# Reading a nanobody interface with toluene monooxygenase

The surface this nanobody covers on its target, a toluene monooxygenase protein, is made of strands and loops bearing aromatic, aliphatic and charged side chains. All structures and binding effects described here are computed predictions, with no laboratory measurement behind them.

Target sequence: MALFPIIGRFEGDFVPHLCPVDTDDTMPVIAEKVAVHSVARRVPPNPDAQGYEVLVDGEVIAEDRTLGELNLAPLYWVDVRWKRA

Starting nanobody: EVQLVESGGGLVQPGGSLRLSCTASGMIPFILSMGWYRQAPGNQRELAATIKSEGRLEYADSVKGRFTISRDKNTVYLQMNSLKPEDTAVYYCHLFYLDRELELLDYWGQGTQVTVSS

Predicted complex (target, then binder):
Amino acid sequence: MALFPIIGRFEGDFVPHLCPVDTDDTMPVIAEKVAVHSVARRVPPNPDAQGYEVLVDGEVIAEDRTLGELNLAPLYWVDVRWKRA
Amino acid sequence: EVQLVESGGGLVQPGGSLRLSCTASGMIPFILSMGWYRQAPGNQRELAATIKSEGRLEYADSVKGRFTISRDKNTVYLQMNSLKPEDTAVYYCHLFYLDRELELLDYWGQGTQVTVSS
Repeated sequence: MALFPIIGRFEGDFVPHLCPVDTDDTMPVIAEKVAVHSVARRVPPNPDAQGYEVLVDGEVIAEDRTLGELNLAPLYWVDVRWKRA
Repeated sequence: EVQLVESGGGLVQPGGSLRLSCTASGMIPFILSMGWYRQAPGNQRELAATIKSEGRLEYADSVKGRFTISRDKNTVYLQMNSLKPEDTAVYYCHLFYLDRELELLDYWGQGTQVTVSS
């Protein structure tokens, strides 16, 4: 368990955010830490969505993976979007 | 202090090419992205192309296959081929970066007119 900085951006938000996260965080936890900066601000809420997806290098990351398992450099870009059906 | 120096705009016929450049200077500890946004009269400023710190490229759908963005250190280039009248706009260089205190900041260039007209 260690503090780790990422650059998070929610799909549809122009502004990325520096997000302190934890190396033990799973993808749903990462997604919520990114989404809080965007949803109901520059990105409208989506009440029909079934959650979020996390993407690194354009690829969706499995929900049970932790941030630490990805071996990212600090300040890496992490994209988040509404989960697609 | 940060400065963006843009060049390469102008007037060109449909089907022609232009190459824009933008150099960021000053104290810039960590570039997160550089790129170009464009604004036609009466429209909102919109993405044309960006390049992220890890090298991933983003293009507007309207320019894919015609525009190519690249970066060399603190300079970003936009090669614009097969230009159309609808590409007419002011093109603004844009920089996201982190300062020494890890504060996320951005800068806009002054803008470069690109006009595609017969």

Numbering runs sequentially along each chain, without an antibody scheme. Each variant makes a replacement in the parent, the best binder so far. CDR1, CDR2 and CDR3 are the binder's variable loops.

## Variant 1: L98F

Binder L98, in CDR3, rests against target L75. Would you regret ordering L98F?

Result: Probably; predicted binding gets worse. The variant cannot be placed reliably on the target, so contacts offer no explanation.

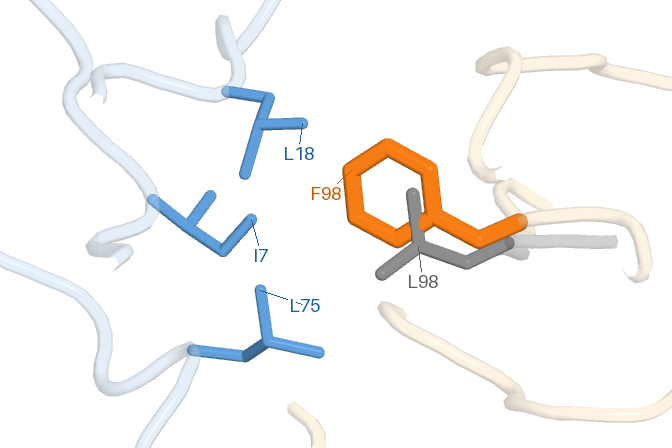
L98F with target I7, L18 and L75; close-ups show the old side chain gray, the new one orange and target residues blue. Dashes in these pictures mark polar contacts in a single prediction; the text follows the consensus of the predictions, so the two can differ.

## Variant 2: K52L

Binder K52, in CDR2, touches target W77 and forms a salt bridge with target D79, near the target's positive R9. What is your verdict on K52L: tighter, looser or the same?

Result: Tighter, as modelled, and this becomes the parent. Leucine keeps the W77 contact, and easing repulsion from R9 plausibly outweighs the lost salt bridge. Elsewhere, binder R56 now lies near R9, and binder W108 leaves target F14.

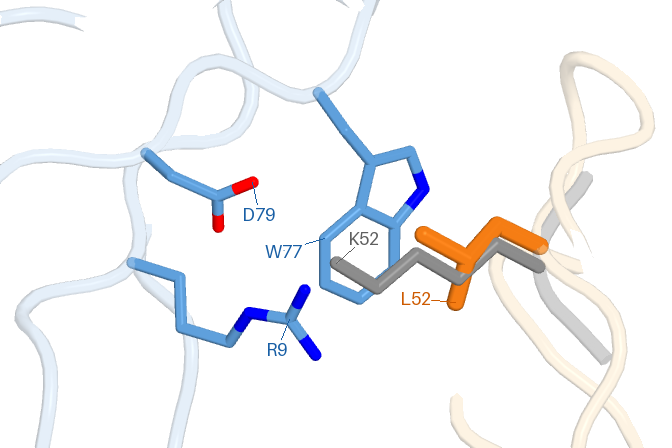
K52L with target R9, W77 and D79.

## Variant 3: R56P

Binder R56, in CDR2, pairs with target D79 close to target R9. Is binding worse or better with R56P?

Result: Far worse in the prediction, with no dependable pose. Proline cannot supply arginine's long polar reach and may also distort the backbone.

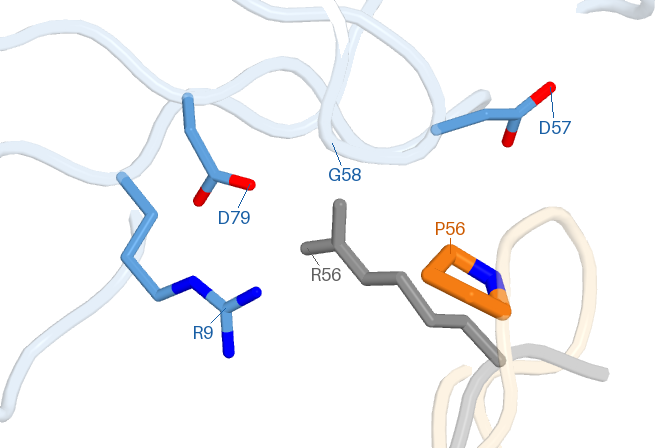
R56P with target R9, D57, G58 and D79.

## Variant 4: E54W

Binder E54, in CDR2, lies against target Y76 and W77, near the similarly negative target D57. Does E54W sacrifice binding strength?

Result: Yes, predicted strength falls. Tryptophan touches target A73 and Y76 and hydrogen-bonds to the target's P74 backbone, but leaves W77. Losing that packing may cost more than removing the charge gains.

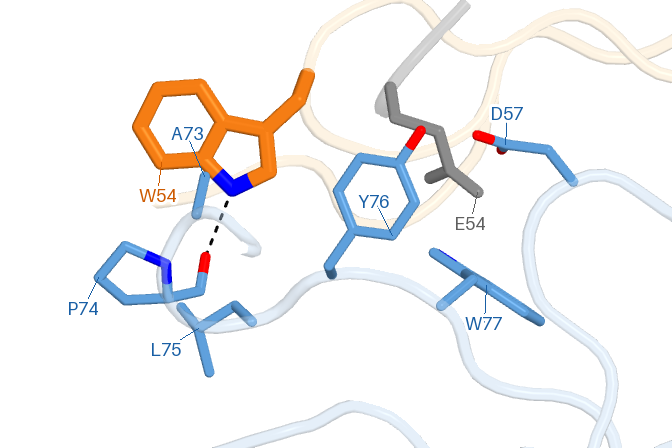
E54W with target D57, A73, P74, Y76 and W77.

## Variant 5: F96V

Binder F96, in CDR3, sits against target P16. Could F96V cost the binder some grip?

Result: Yes, the modelled grip loosens. Valine still touches P16, but binder L32 loses its backbone hydrogen bond to target W77. A smaller side chain may seat the binder less well.

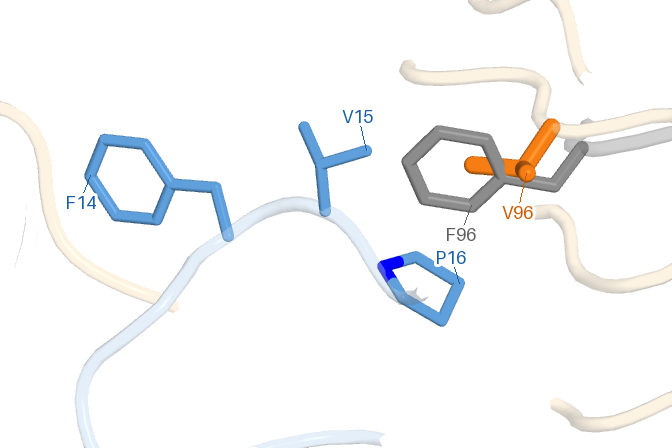
F96V with target F14, V15 and P16.

## Variant 6: H94S

Binder H94, in CDR3, makes no consistent target contact in this parent. Is H94S an order you would regret?

Result: Probably; computed binding gets much worse. Serine also lacks a steady contact, and binder L32's backbone bond to target W77 disappears. Contacts at the replaced position do not explain the drop.

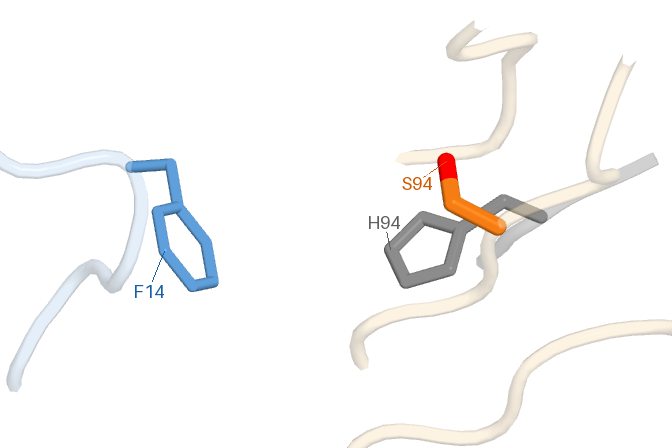
H94S with target F14.

## Variant 7: L104K

Binder L104, in CDR3, leans on target P16 and H17. Tighter, looser or the same with L104K?

Result: Much looser, by prediction, and no convincing pose emerges. A charged side chain probably suits this packing site poorly.

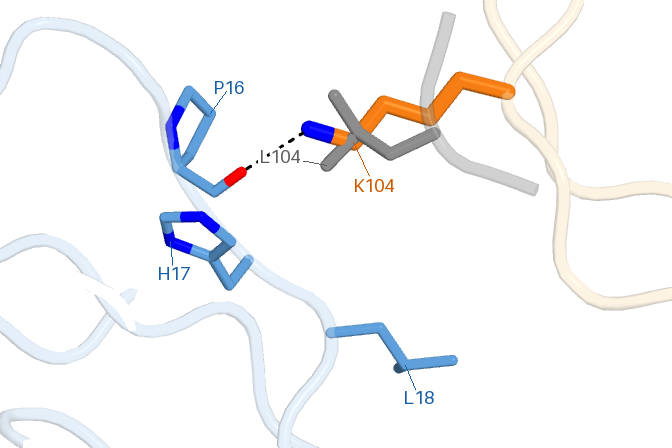
L104K with target P16, H17 and L18.

## Variant 8: R56H

The parent's R56 still bridges to target D79 beside target R9. Does R56H make binding worse or better?

Result: Predicted binding is far worse, and the placement is uncertain. Histidine, shorter and mostly neutral, probably cannot reproduce arginine's polar contacts.

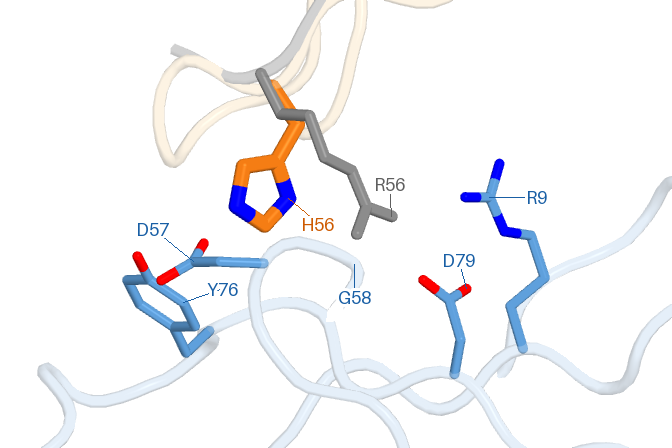
R56H laid onto the parent's pose, with target R9, D57 and D79.

## Variant 9: L104N

Binder L104 offers target P16 and H17 a nonpolar surface. Is strength sacrificed with L104N?

Result: Yes, a great deal of predicted strength. Asparagine hydrogen-bonds to the P16 backbone but gives up leucine's packing, and binder L32 and S33 each lose an interaction with target W77. Even uncharged polarity seems a poor substitute here.

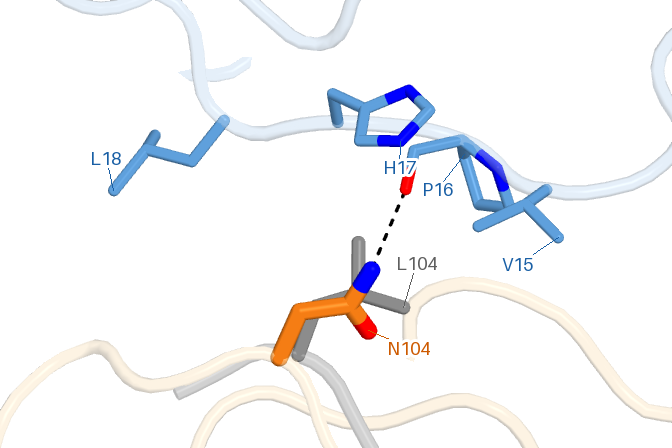
L104N with target V15, P16, H17 and L18.

## Variant 10: L98F

Binder L98 still touches target L75, now in a parent carrying K52L. Could L98F weaken the grip in this setting?

Result: Yes, the computed grip loosens. The ring leaves L75 for target I7 and L18, while binder L32 loses its backbone bond to target W77. The added bulk may disturb neighboring contacts.

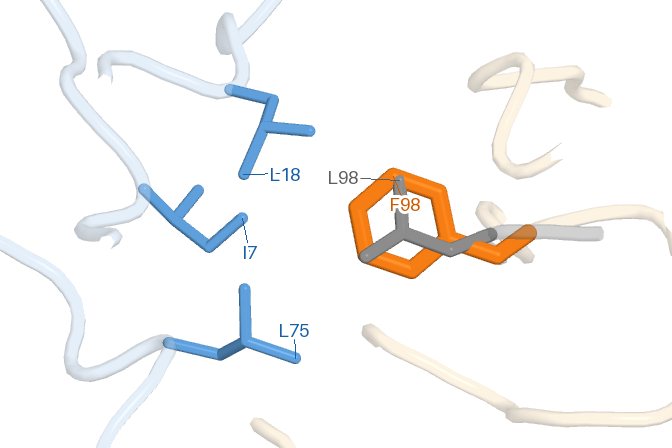
L98F with target I7, L18 and L75.

## Variant 11: F96Y

F96Y adds a hydroxyl to the binder ring that meets target P16. Would ordering it be cause for regret?

Result: Probably; binding is expected to worsen. Tyrosine keeps the P16 contact and adds a hydrogen bond to the target's F14 backbone, so contacts alone do not explain this. Stripping water from the hydroxyl may cost more than the bond repays.

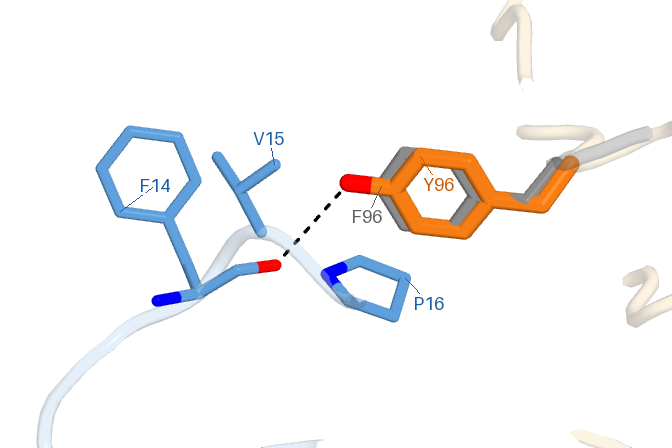
F96Y with target F14, V15 and P16.

## Variant 12: L104R

L104R replaces the binder leucine lying against target P16 and H17. Your verdict: tighter, looser or the same?

Result: Far looser in the model, with no trustworthy pose. Together with lysine and asparagine, arginine suggests that this site prefers a nonpolar side chain.

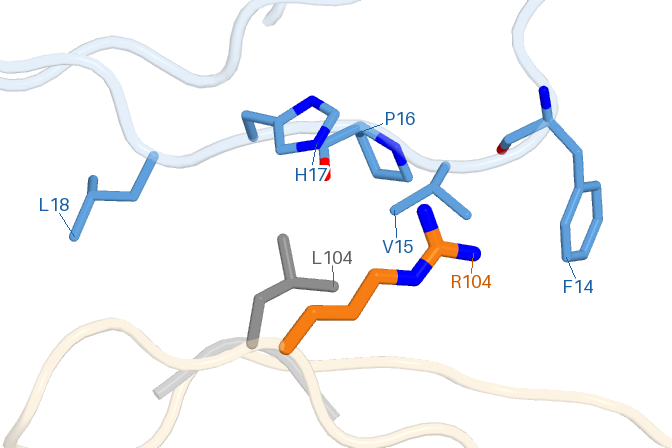
L104R laid onto the parent's pose, with target F14, P16 and H17.

## Variant 13: E54Q

Binder E54 contacts target Y76 and W77, with its charge near target D57. Is binding worse or better with the neutral amide of E54Q?

Result: Far better, as predicted, and this becomes the parent. Glutamine keeps both aromatic contacts and hydrogen-bonds to D57 and the W77 backbone. It apparently turns repulsion into attraction while preserving the fit that tryptophan loses. Binder R56 also trades its salt bridge with target D79 for a bond to the D57 backbone, and binder W108 regains target F14.

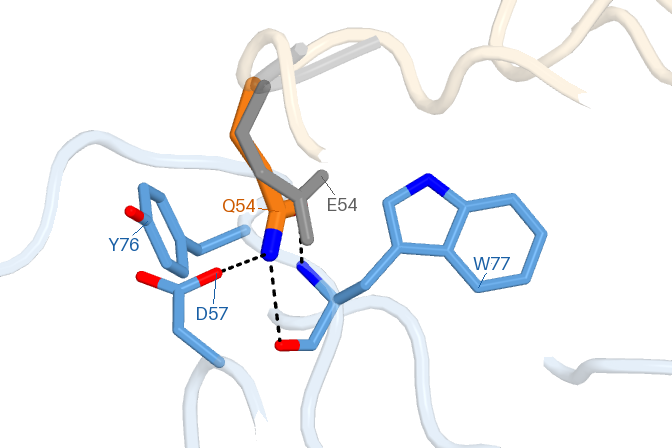
E54Q with target D57, Y76 and W77.

## Variant 14: R56L

Binder R56 now rests on target D57 and hydrogen-bonds to its backbone. Does R56L give up binding strength?

Result: Yes, modelled strength drops. Leucine still touches D57, but its side chain cannot make the hydrogen bond, a likely reason. Binder L104 also loses target H17.

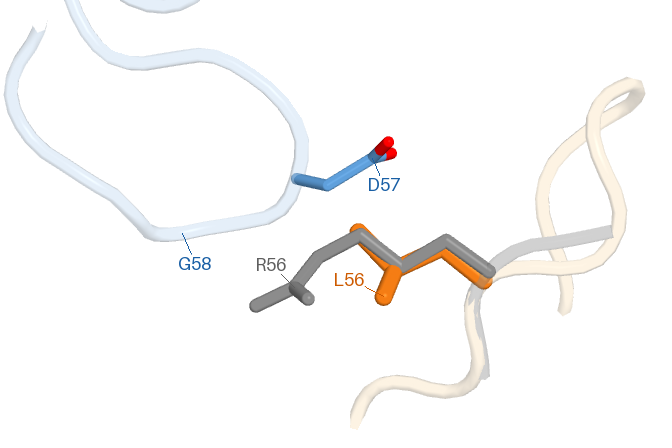
R56L with target D57 and G58.

## Variant 15: E58Y

Binder E58, in CDR2, forms a salt bridge with target R9 near the target's negative D79. Could E58Y cost some grip?

Result: Yes, the predicted grip loosens sharply, leaving the pose unresolved. Losing the attraction to R9 probably outweighs any relief near D79.

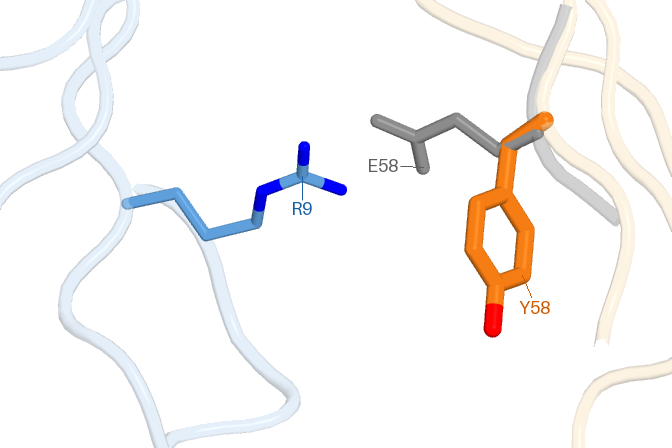
E58Y laid onto the parent's pose, with target R9.

## Variant 16: L98Y

Binder L98 retains its contact with target L75. Would you be sorry to have ordered L98Y?

Result: Probably; expected binding is much worse. Tyrosine leaves L75, touches target I7 and hydrogen-bonds to the target's L18 backbone. Binder R56 returns to target D79, and binder L104 loses target H17. As with phenylalanine, a ring seems the wrong shape.

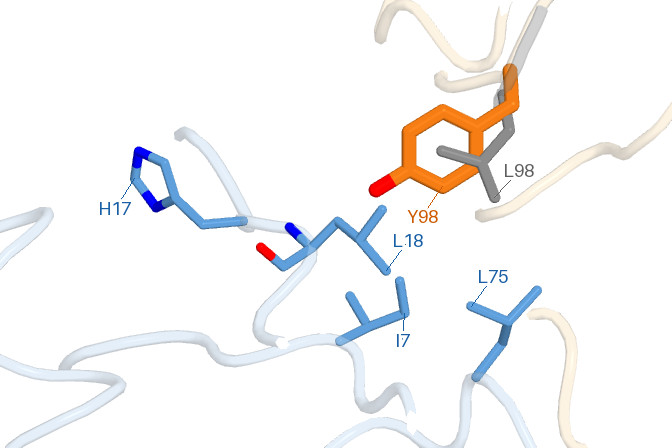
L98Y with target I7, H17, L18 and L75.

## Variant 17: R56W

Binder R56 meets target D57 through packing and a hydrogen bond to its backbone. Is R56W tighter, looser or the same?

Result: Looser, as computed. Tryptophan covers target D57 and G58 without that bond, and binder L104 loses target H17. Broader packing apparently cannot replace the polar contact.

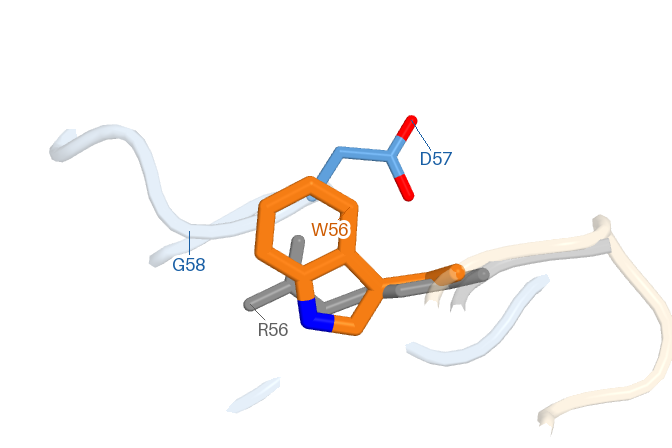
R56W with target D57 and G58.

## Variant 18: S33R

Binder S33, in CDR1, tucks against target W77. Is binding worse or better with S33R?

Result: Far worse, the model predicts. Arginine keeps the W77 contact and bonds to the target's F14 backbone, but approaches target R9, while binder L32 loses its packing against W77. Repulsion and crowding are plausible causes.

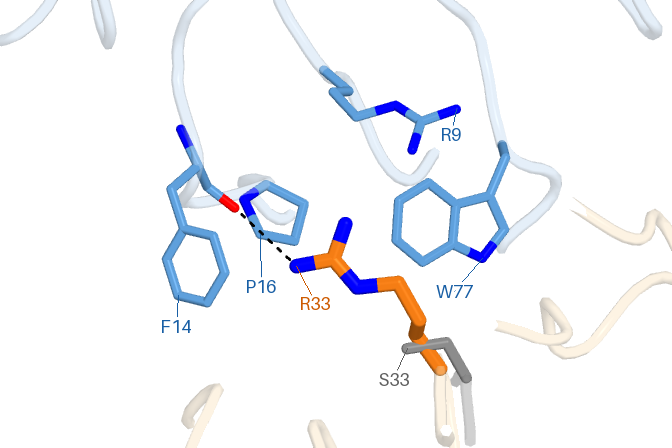
S33R with target R9, F14, P16 and W77.

## The final design and what this target wants

The best design is variant 13, which carries K52L and E54Q and is predicted to bind far better than the start, with a confidently modelled interface.

Final sequence: EVQLVESGGGLVQPGGSLRLSCTASGMIPFILSMGWYRQAPGNQRELAATILSQGRLEYADSVKGRFTISRDKNTVYLQMNSLKPEDTAVYYCHLFYLDRELELLDYWGQGTQVTVSS

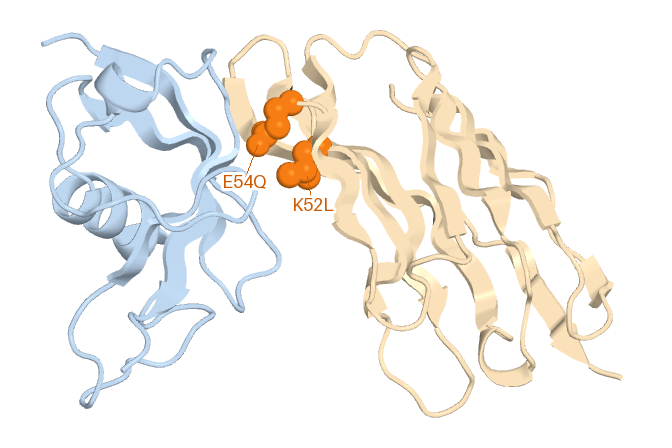
The final complex, with the target pale blue, the binder pale orange and the K52L and E54Q side chains as orange spheres.

The predictions favor surrounding target W77 with binder L32, S33, L52, S53 and Q54. Binder position 52 does better nonpolar, 54 as a neutral amide beside target D57, and 33 as a small residue. Nearby, they favor binder E58 opposite target R9, and arginine at binder position 56 for its polar reach.

Across the remaining surface, they favor leucines at binder positions 98 and 104, against target L75 and P16 respectively, and phenylalanine at 96. Binder Y37, H94, F96 and W108 gather around target F14, and H94 appears worth keeping even where its contact is unsteady.

They disfavor positive charge at binder positions 33 and 52, negative charge or great bulk at 54, rings at 98 and polar side chains at 104. On this surface, a new hydrogen bond is not expected to help if it costs existing packing.